# Tuning a helical minibinder against the thioesterase YigI

The starting design was a three-helix minibinder of 67 residues, modelled with its third helix against the N-terminal helix of YigI, a medium/long-chain acyl-CoA thioesterase from Pseudomonadota. Every structure and every effect on binding described here was computed, not measured.

Target sequence: MNDDIAARALVERVTSSPGYTSAVGTQVALVERGSVHLRLARRPDLLQFNGHFHGGVIAGLADHAAGAAVTTALPPGRIAVTVDLHVNYLSPASGEAIVAKARAVRMGASICVASVEVMTTADGQEQLAAIATATLRAVDLPPLQPG

Starting binder: SSEAEKLINEALEIARKYGASEKGLEKIRKKKEEYGSKLDELYKKNPQAYYIYAAFFLAYLLEEAQQ

A model of the two together, with the target as the first chain:
């Protein structure tokens, strides 16, 4: 609730860190505890030759959003690592952007589950392009020692 | 400026933007003294690990400032 500032800062910093998500240009749209929306604007290098977003791009965005949603619901110092991602591609993704909307649906001691809807956006309207379910494992990051 | 210094300044800027008290801001500054050298050491040894820890540490600092 009032922790959304810290959760958003966490998700934004991980997303913008050097690596895959910064390279593809993923942007953070919404962060609440257990709920994360990530957006990826249309670019030629994210598309299949038919002009739709590549299925791997859709899956990558869904995976990232699921991990972020679960991580924001975990205690400090724990991170979600994806064990399984199941994606159903329901319609072509041809709009100006895709948005993965992830929600943590089960927070177990070690096993967590997230659901994701991936929407295309065009002219202020959204259409469902894919759904996903992710199973994630909660793991500890080693703590930093005081210097 | 060091990576730890950049991280602490980022936390202070966000905390000020969202109305943290001067006591909250001071909690953030004290964490620089406590953890700063370890963070800079981590960045030098393993930048990828640093980026993950820094994201969690930023969230921690912001939570501390709100209390």

Along binder helix 3, Ala55, Leu58, Ala59, Leu62 and Glu63 covered the target's Ala6, Ala9 and Arg13, while binder Phe56 reached into a largely hydrophobic pocket beside target Leu10. Helix 1 met target Ile5 and Arg13, and helix 2 lay along the target's C-terminal tail. This design was the first lead, and each trial modified whichever design led at the time.

## 1. Ser37 to Glu

Changing binder Ser37 to Glu left computed binding about where it was. The serine, on helix 2, only grazed target Gly147, and the glutamate found no lasting partner, so there was apparently little to gain or lose. The change was not kept.

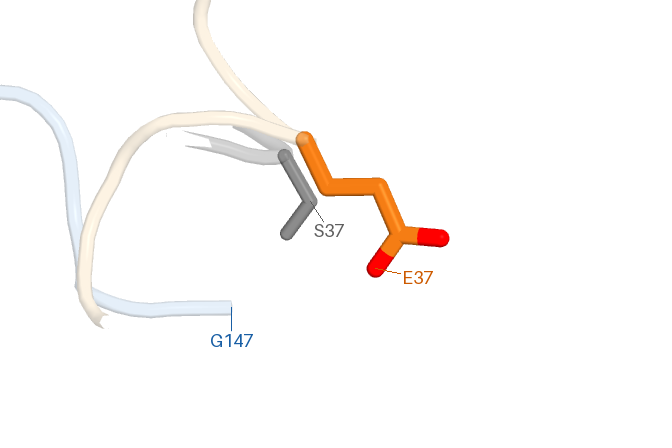
Binder Ser37 to Glu near target Gly147, with the old side chain in gray, the new one in orange and the target in blue. Throughout, dashed lines are the polar contacts of just the one model drawn; only those that persist from model to model count as bonds in the text.

## 2. Glu34 to His and Phe56 to Tyr

With binder Glu34 changed to His and Phe56 to Tyr, predicted affinity was lower than the current lead's. His34 preserved a backbone hydrogen bond to target Gly147. Tyr56 stayed against target Leu10, Thr71, Ile79 and Leu141 but lost Arg78, and binder Tyr51 left target Ser17. The added hydroxyl may have crowded the pocket, although neither change was tested alone.

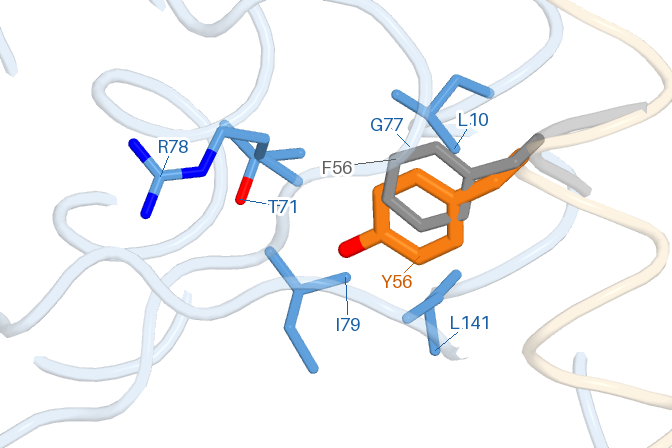
Binder Phe56 to Tyr among target Leu10, Thr71, Arg78, Ile79 and Leu141.

## 3. Gln48 to Glu and Phe56 to Trp

Taking binder Gln48 to Glu and Phe56 to Trp was expected to hurt binding. Position 48, early in helix 3, gave up only a faint touch on target Pro18. Trp56 retained target Leu141 but exchanged the rest of the pocket for Pro76 and Gly77, suggesting that the indole was too large to sit where the phenyl ring had. A new hydrogen bond from binder Tyr53 to the backbone of target Leu144 did not compensate.

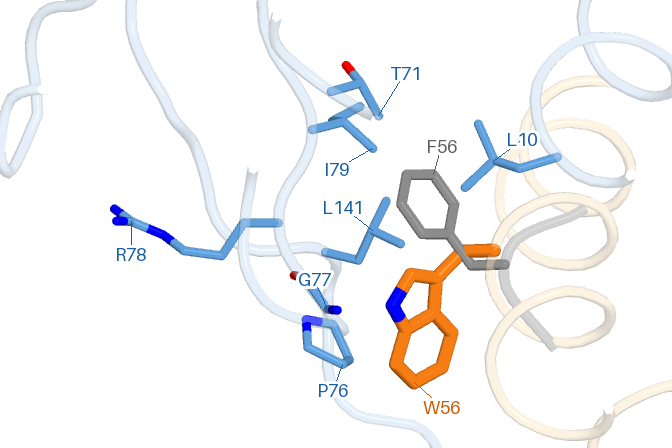
Binder Phe56 to Trp with target Leu10, Pro76, Gly77, Ile79 and Leu141.

## 4. Tyr18 to Met

Binder Tyr18 to Met sent computed binding down. Both side chains rested on target Ile5 from helix 1, but binder Ala59 lost its contact with target Ala6. Replacing a rigid ring with a flexible chain may have altered how the bundle sat.

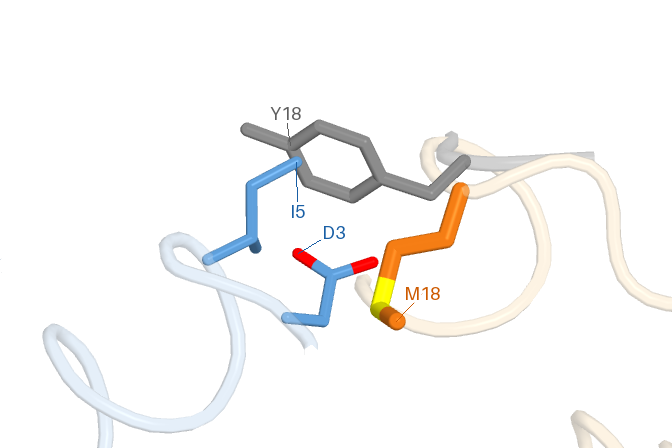
Binder Tyr18 to Met near target Asp3 and Ile5, with the old binder laid onto the new pose.

## 5. Ala59 to Gly and Leu62 to Val

Pairing Ala59 to Gly with Leu62 to Val in the binder gave far lower predicted affinity. Both original residues had leaned on target Ala6, and the variant could not be placed reliably on the target. Glycine and valine are smaller than the residues they replaced and less suited to helices, so the pair plausibly weakened both the packing and helix 3 itself.

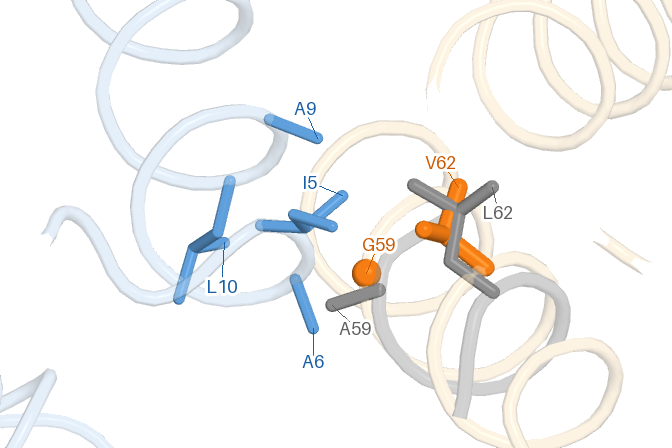
Binder Ala59 to Gly and Leu62 to Val opposite target Ile5, Ala6, Ala9 and Leu10.

## 6. Tyr18 to Leu and Ala59 to Met

When binder Tyr18 went to Leu and Ala59 to Met, computed binding fell. Leu18 kept target Ile5 and added Asn2, while Met59 kept target Ala6 and added Leu10. However, binder Leu58 came away from target Ala9. The longer methionine may have propped the helices apart, but replacing Tyr18 had already been costly by itself in trial 4.

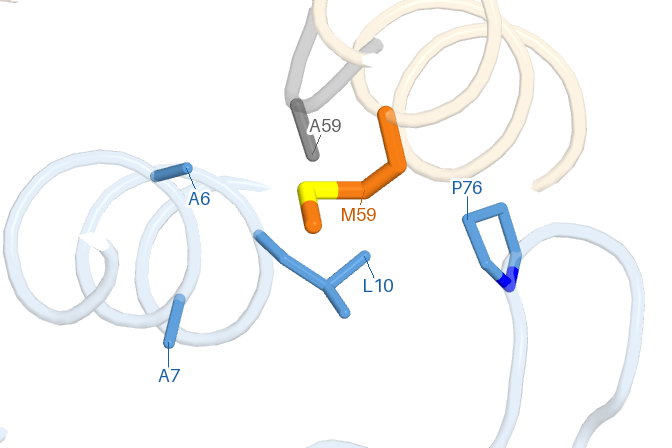
Binder Ala59 to Met beside target Ala6, Ala7, Leu10 and Pro76.

## 7. Glu10 to Phe

Binder Glu10 to Phe was expected to hurt binding badly. The glutamate on helix 1 had formed a salt bridge with target Arg13, which the ring hardly reached, and binder Tyr51 lost target Ser17. This trial could not separate the cost of losing the charge from that of accommodating a bulky hydrophobic group.

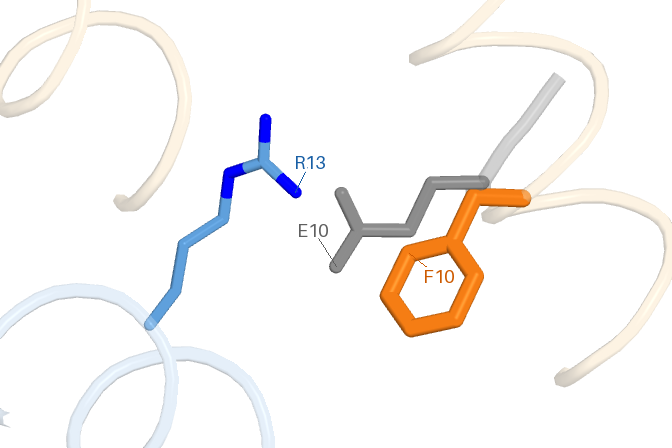
Binder Glu10 to Phe next to target Arg13.

## 8. Glu63 to Lys

Changing binder Glu63 to Lys raised predicted affinity. The glutamate, late in helix 3, had held a negative charge close to target Asp3. Lysine maintained the contact with target Ala6 while removing that repulsion, which probably explained the gain. This variant became the current lead.

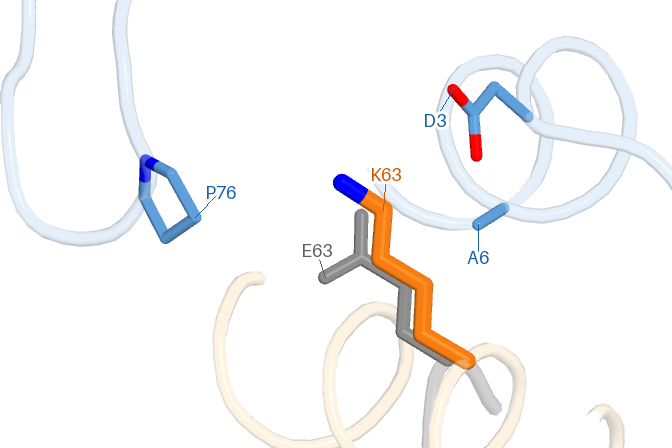
Binder Glu63 to Lys with target Asp3, Ala6 and Pro76.

## 9. Ala55 to Val and Leu58 to Met

After binder Ala55 was changed to Val and Leu58 to Met, computed binding dropped sharply. In the current lead, both touched target Arg13, and the leucine also met target Ala9. The variant produced no trustworthy binding arrangement. A branched valine may have fitted poorly where the helices ran close together, though the methionine could also have contributed.

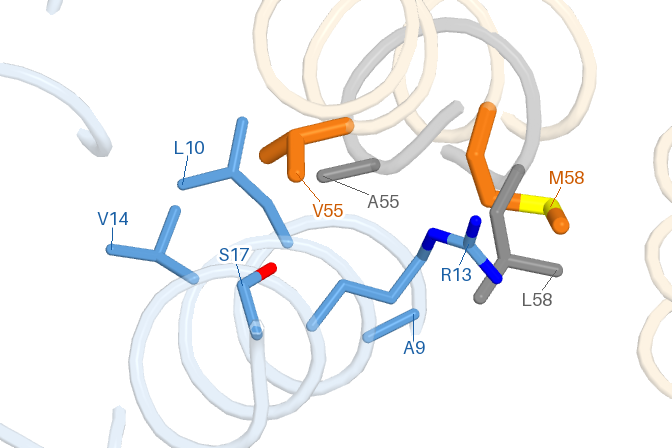
Binder Ala55 to Val and Leu58 to Met facing target Ala9, Leu10, Arg13 and Val14.

## 10. Ala65 to Pro

Binder Ala65 to Pro lowered predicted affinity. The alanine had only brushed target Met1, and proline made no stable contact. Since proline lacks the amide hydrogen that a helix relies on, distortion at the end of helix 3 seemed a likelier cause than that small lost contact.

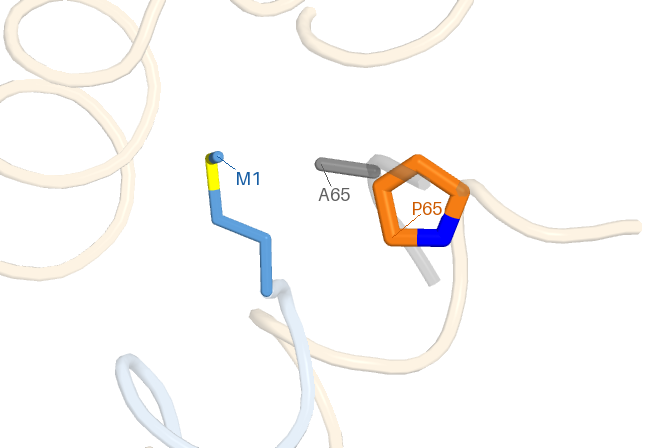
Binder Ala65 to Pro near target Met1.

## 11. Leu42 to Val and Tyr53 to Phe

Together, binder Leu42 to Val and Tyr53 to Phe were expected to hurt. Val42, on helix 2, still reached target Leu144. Phe53 stayed on target Pro142 and Leu144, but lost Leu141, Pro143 and the tyrosine's hydrogen bond to the Pro142 backbone. That bond may have helped hold the tail, though the pairing left this uncertain.

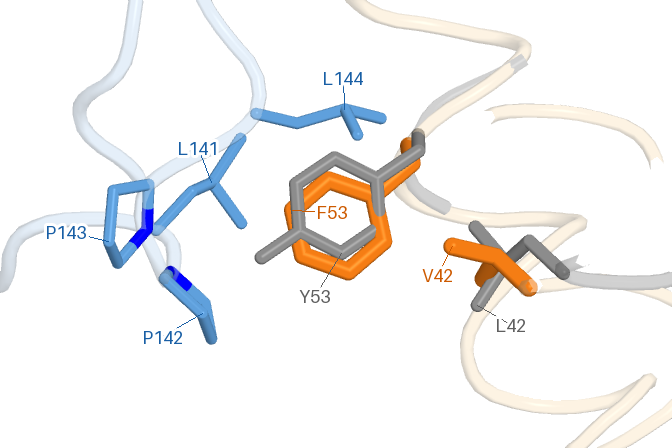
Binder Leu42 to Val and Tyr53 to Phe along target Leu141 through Leu144.

## 12. Tyr51 to Phe and Ala59 to Phe

Binder Tyr51 to Phe combined with Ala59 to Phe brought computed binding down. Phe51 lay on target Ser17 and Pro18 as the tyrosine had. Phe59 spread from target Ala6 onto Ala7, Leu10 and Pro76, and helix 2 gained contacts with the tail. Meanwhile, binder Leu7 lost target Arg13, and binder Phe56 lost target Arg78. As in trial 6, bulk at position 59 may have added contacts at the expense of the overall fit.

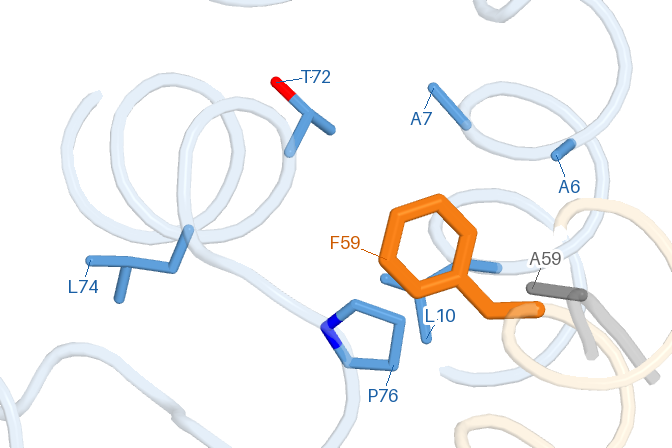
Binder Ala59 to Phe among target Ala6, Ala7, Leu10 and Pro76.

## 13. Ala54 to Val

With binder Ala54 changed to Val, predicted affinity was much lower. Neither residue made more than marginal contact with target Arg13, yet binder Leu7 and Leu58 both lost their hold on that arginine. The damage looked indirect, perhaps because valine disturbed the packing between helices 1 and 3.

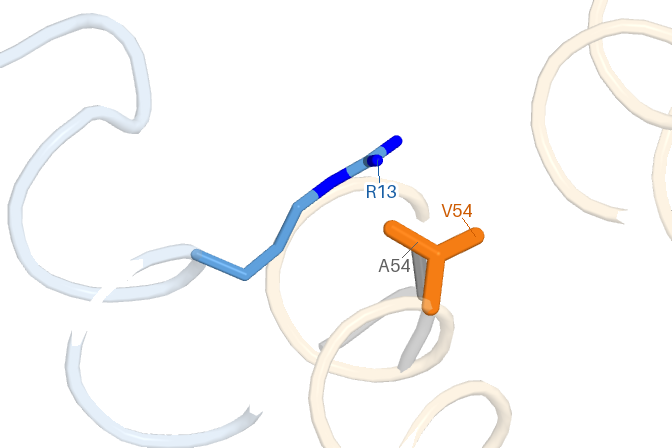
Binder Ala54 to Val near target Arg13.

## 14. Lys38 to Ile

Binder Lys38 to Ile made no real difference to computed binding. The lysine on helix 2 had skimmed target Leu144, whereas isoleucine lay along the tail from Leu144 to Gly147. Binder Leu7 lost target Arg13, so the effects may have cancelled, or extra packing on a probably mobile tail was worth little. Lys38 stayed.

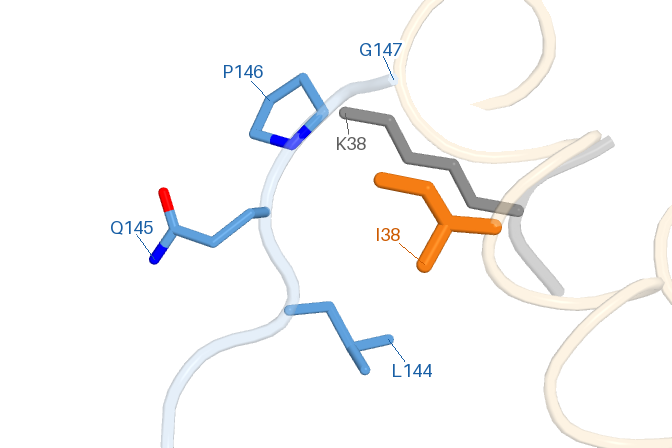
Binder Lys38 to Ile beside target Leu144 through Gly147.

## 15. Gln66 to Trp

Changing binder Gln66 to Trp reduced predicted affinity. At the end of helix 3, the glutamine had hydrogen-bonded to the backbone of target Met1 and Asn2, while tryptophan merely rested on Asn2. Binder Tyr18 also lost target Met1, and binder Tyr53 lost its bond and packing with target Pro142. A slim amide appeared better suited to this exposed backbone.

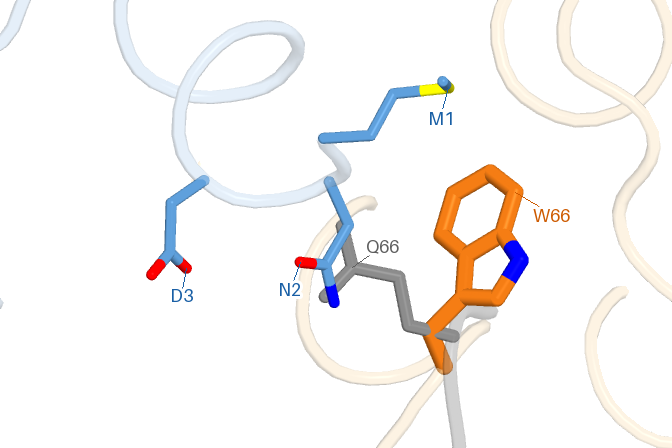
Binder Gln66 to Trp with target Met1, Asn2 and Asp3.

## 16. Tyr53 to Arg and Phe56 to His

On changing binder Tyr53 to Arg and Phe56 to His, computed binding went up. Arg53 covered less of the target's tail but preserved the Leu144 contact and the hydrogen bond to the Pro142 backbone. His56 kept target Leu10, Ile79 and Leu141, gave up Thr71 and Arg78, and added a hydrogen bond to the Gly77 backbone.

Elsewhere, binder Gln48 bonded to the backbone of target Pro18, and binder Ile52 and Ala55 reached target Val14 and Leu10, respectively. A smaller, polar ring may have let helix 3 settle closer, but the gain could only be assigned to the pair. Both changes joined Lys63 in the current lead.

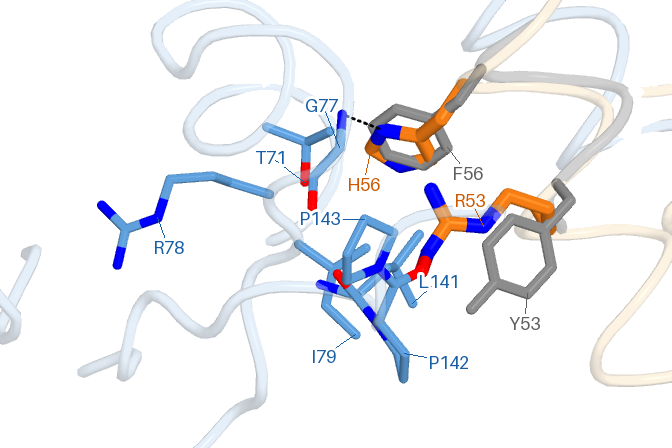
Binder Tyr53 to Arg and Phe56 to His with target Gly77, Ile79, Leu141 and Pro142.

## 17. Ser2 to Thr and Glu10 to Lys

Binder Ser2 to Thr with Glu10 to Lys left predicted affinity essentially unchanged. Position 2 had no consistent target contact either way. Lys10 gave up the salt bridge to target Arg13, and binder Ala55 lost target Leu10. The bridge therefore seemed dispensable in this background, suggesting that phenylalanine itself was much of the trouble in trial 7. Neither change was kept.

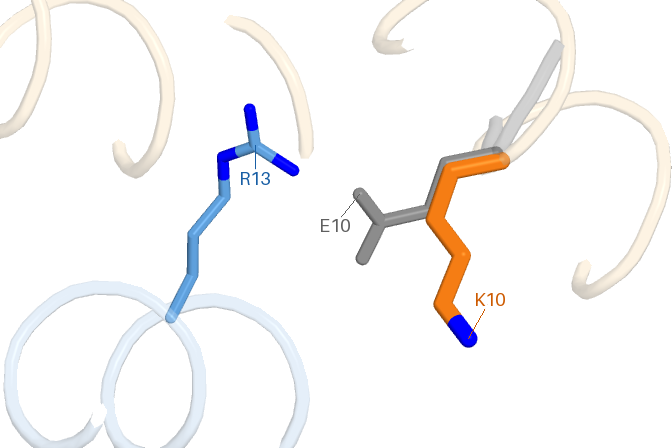
Binder Glu10 to Lys near target Arg13.

## The final design and what this target wants

The best design came from trial 16. It carried Tyr53 to Arg, Phe56 to His and Glu63 to Lys, and its predicted affinity was far higher than the starting design's. In its confidently modelled interface, binder Lys63 formed a salt bridge with target Asp3.

Final binder: SSEAEKLINEALEIARKYGASEKGLEKIRKKKEEYGSKLDELYKKNPQAYYIRAAHFLAYLLKEAQQ

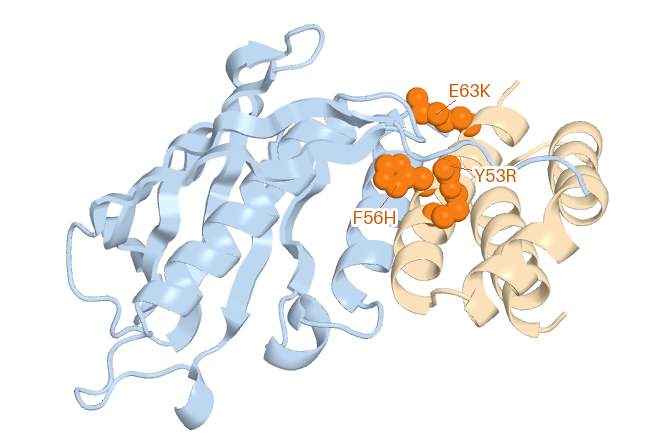
The final complex, with the target in pale blue, the binder in pale orange and the side chains that differ from the start as orange spheres.

The predictions favored an interface carried by binder helix 3. Position 56 did best with a compact ring that reached target Leu10, Ile79 and Leu141 and bonded to the Gly77 backbone. That histidine came together with arginine at 53, where every lead had a hydrogen-bond donor for target Pro142. Position 63 preferred a positive charge near target Asp3, and position 66 an amide for the target's N-terminal backbone.

The models also favored keeping binder Ala54, Ala55 and Ala59 small, with Leu58, Leu62 and Tyr18 packing against the target's first helix. They argued against larger rings at binder position 56, phenylalanine at 10, and bulk at 59, as well as the glycine, valine and proline substitutions tried in helix 3, though several of these were only tested in pairs. Extra hydrophobic contact with the target's tail brought no predicted benefit by itself.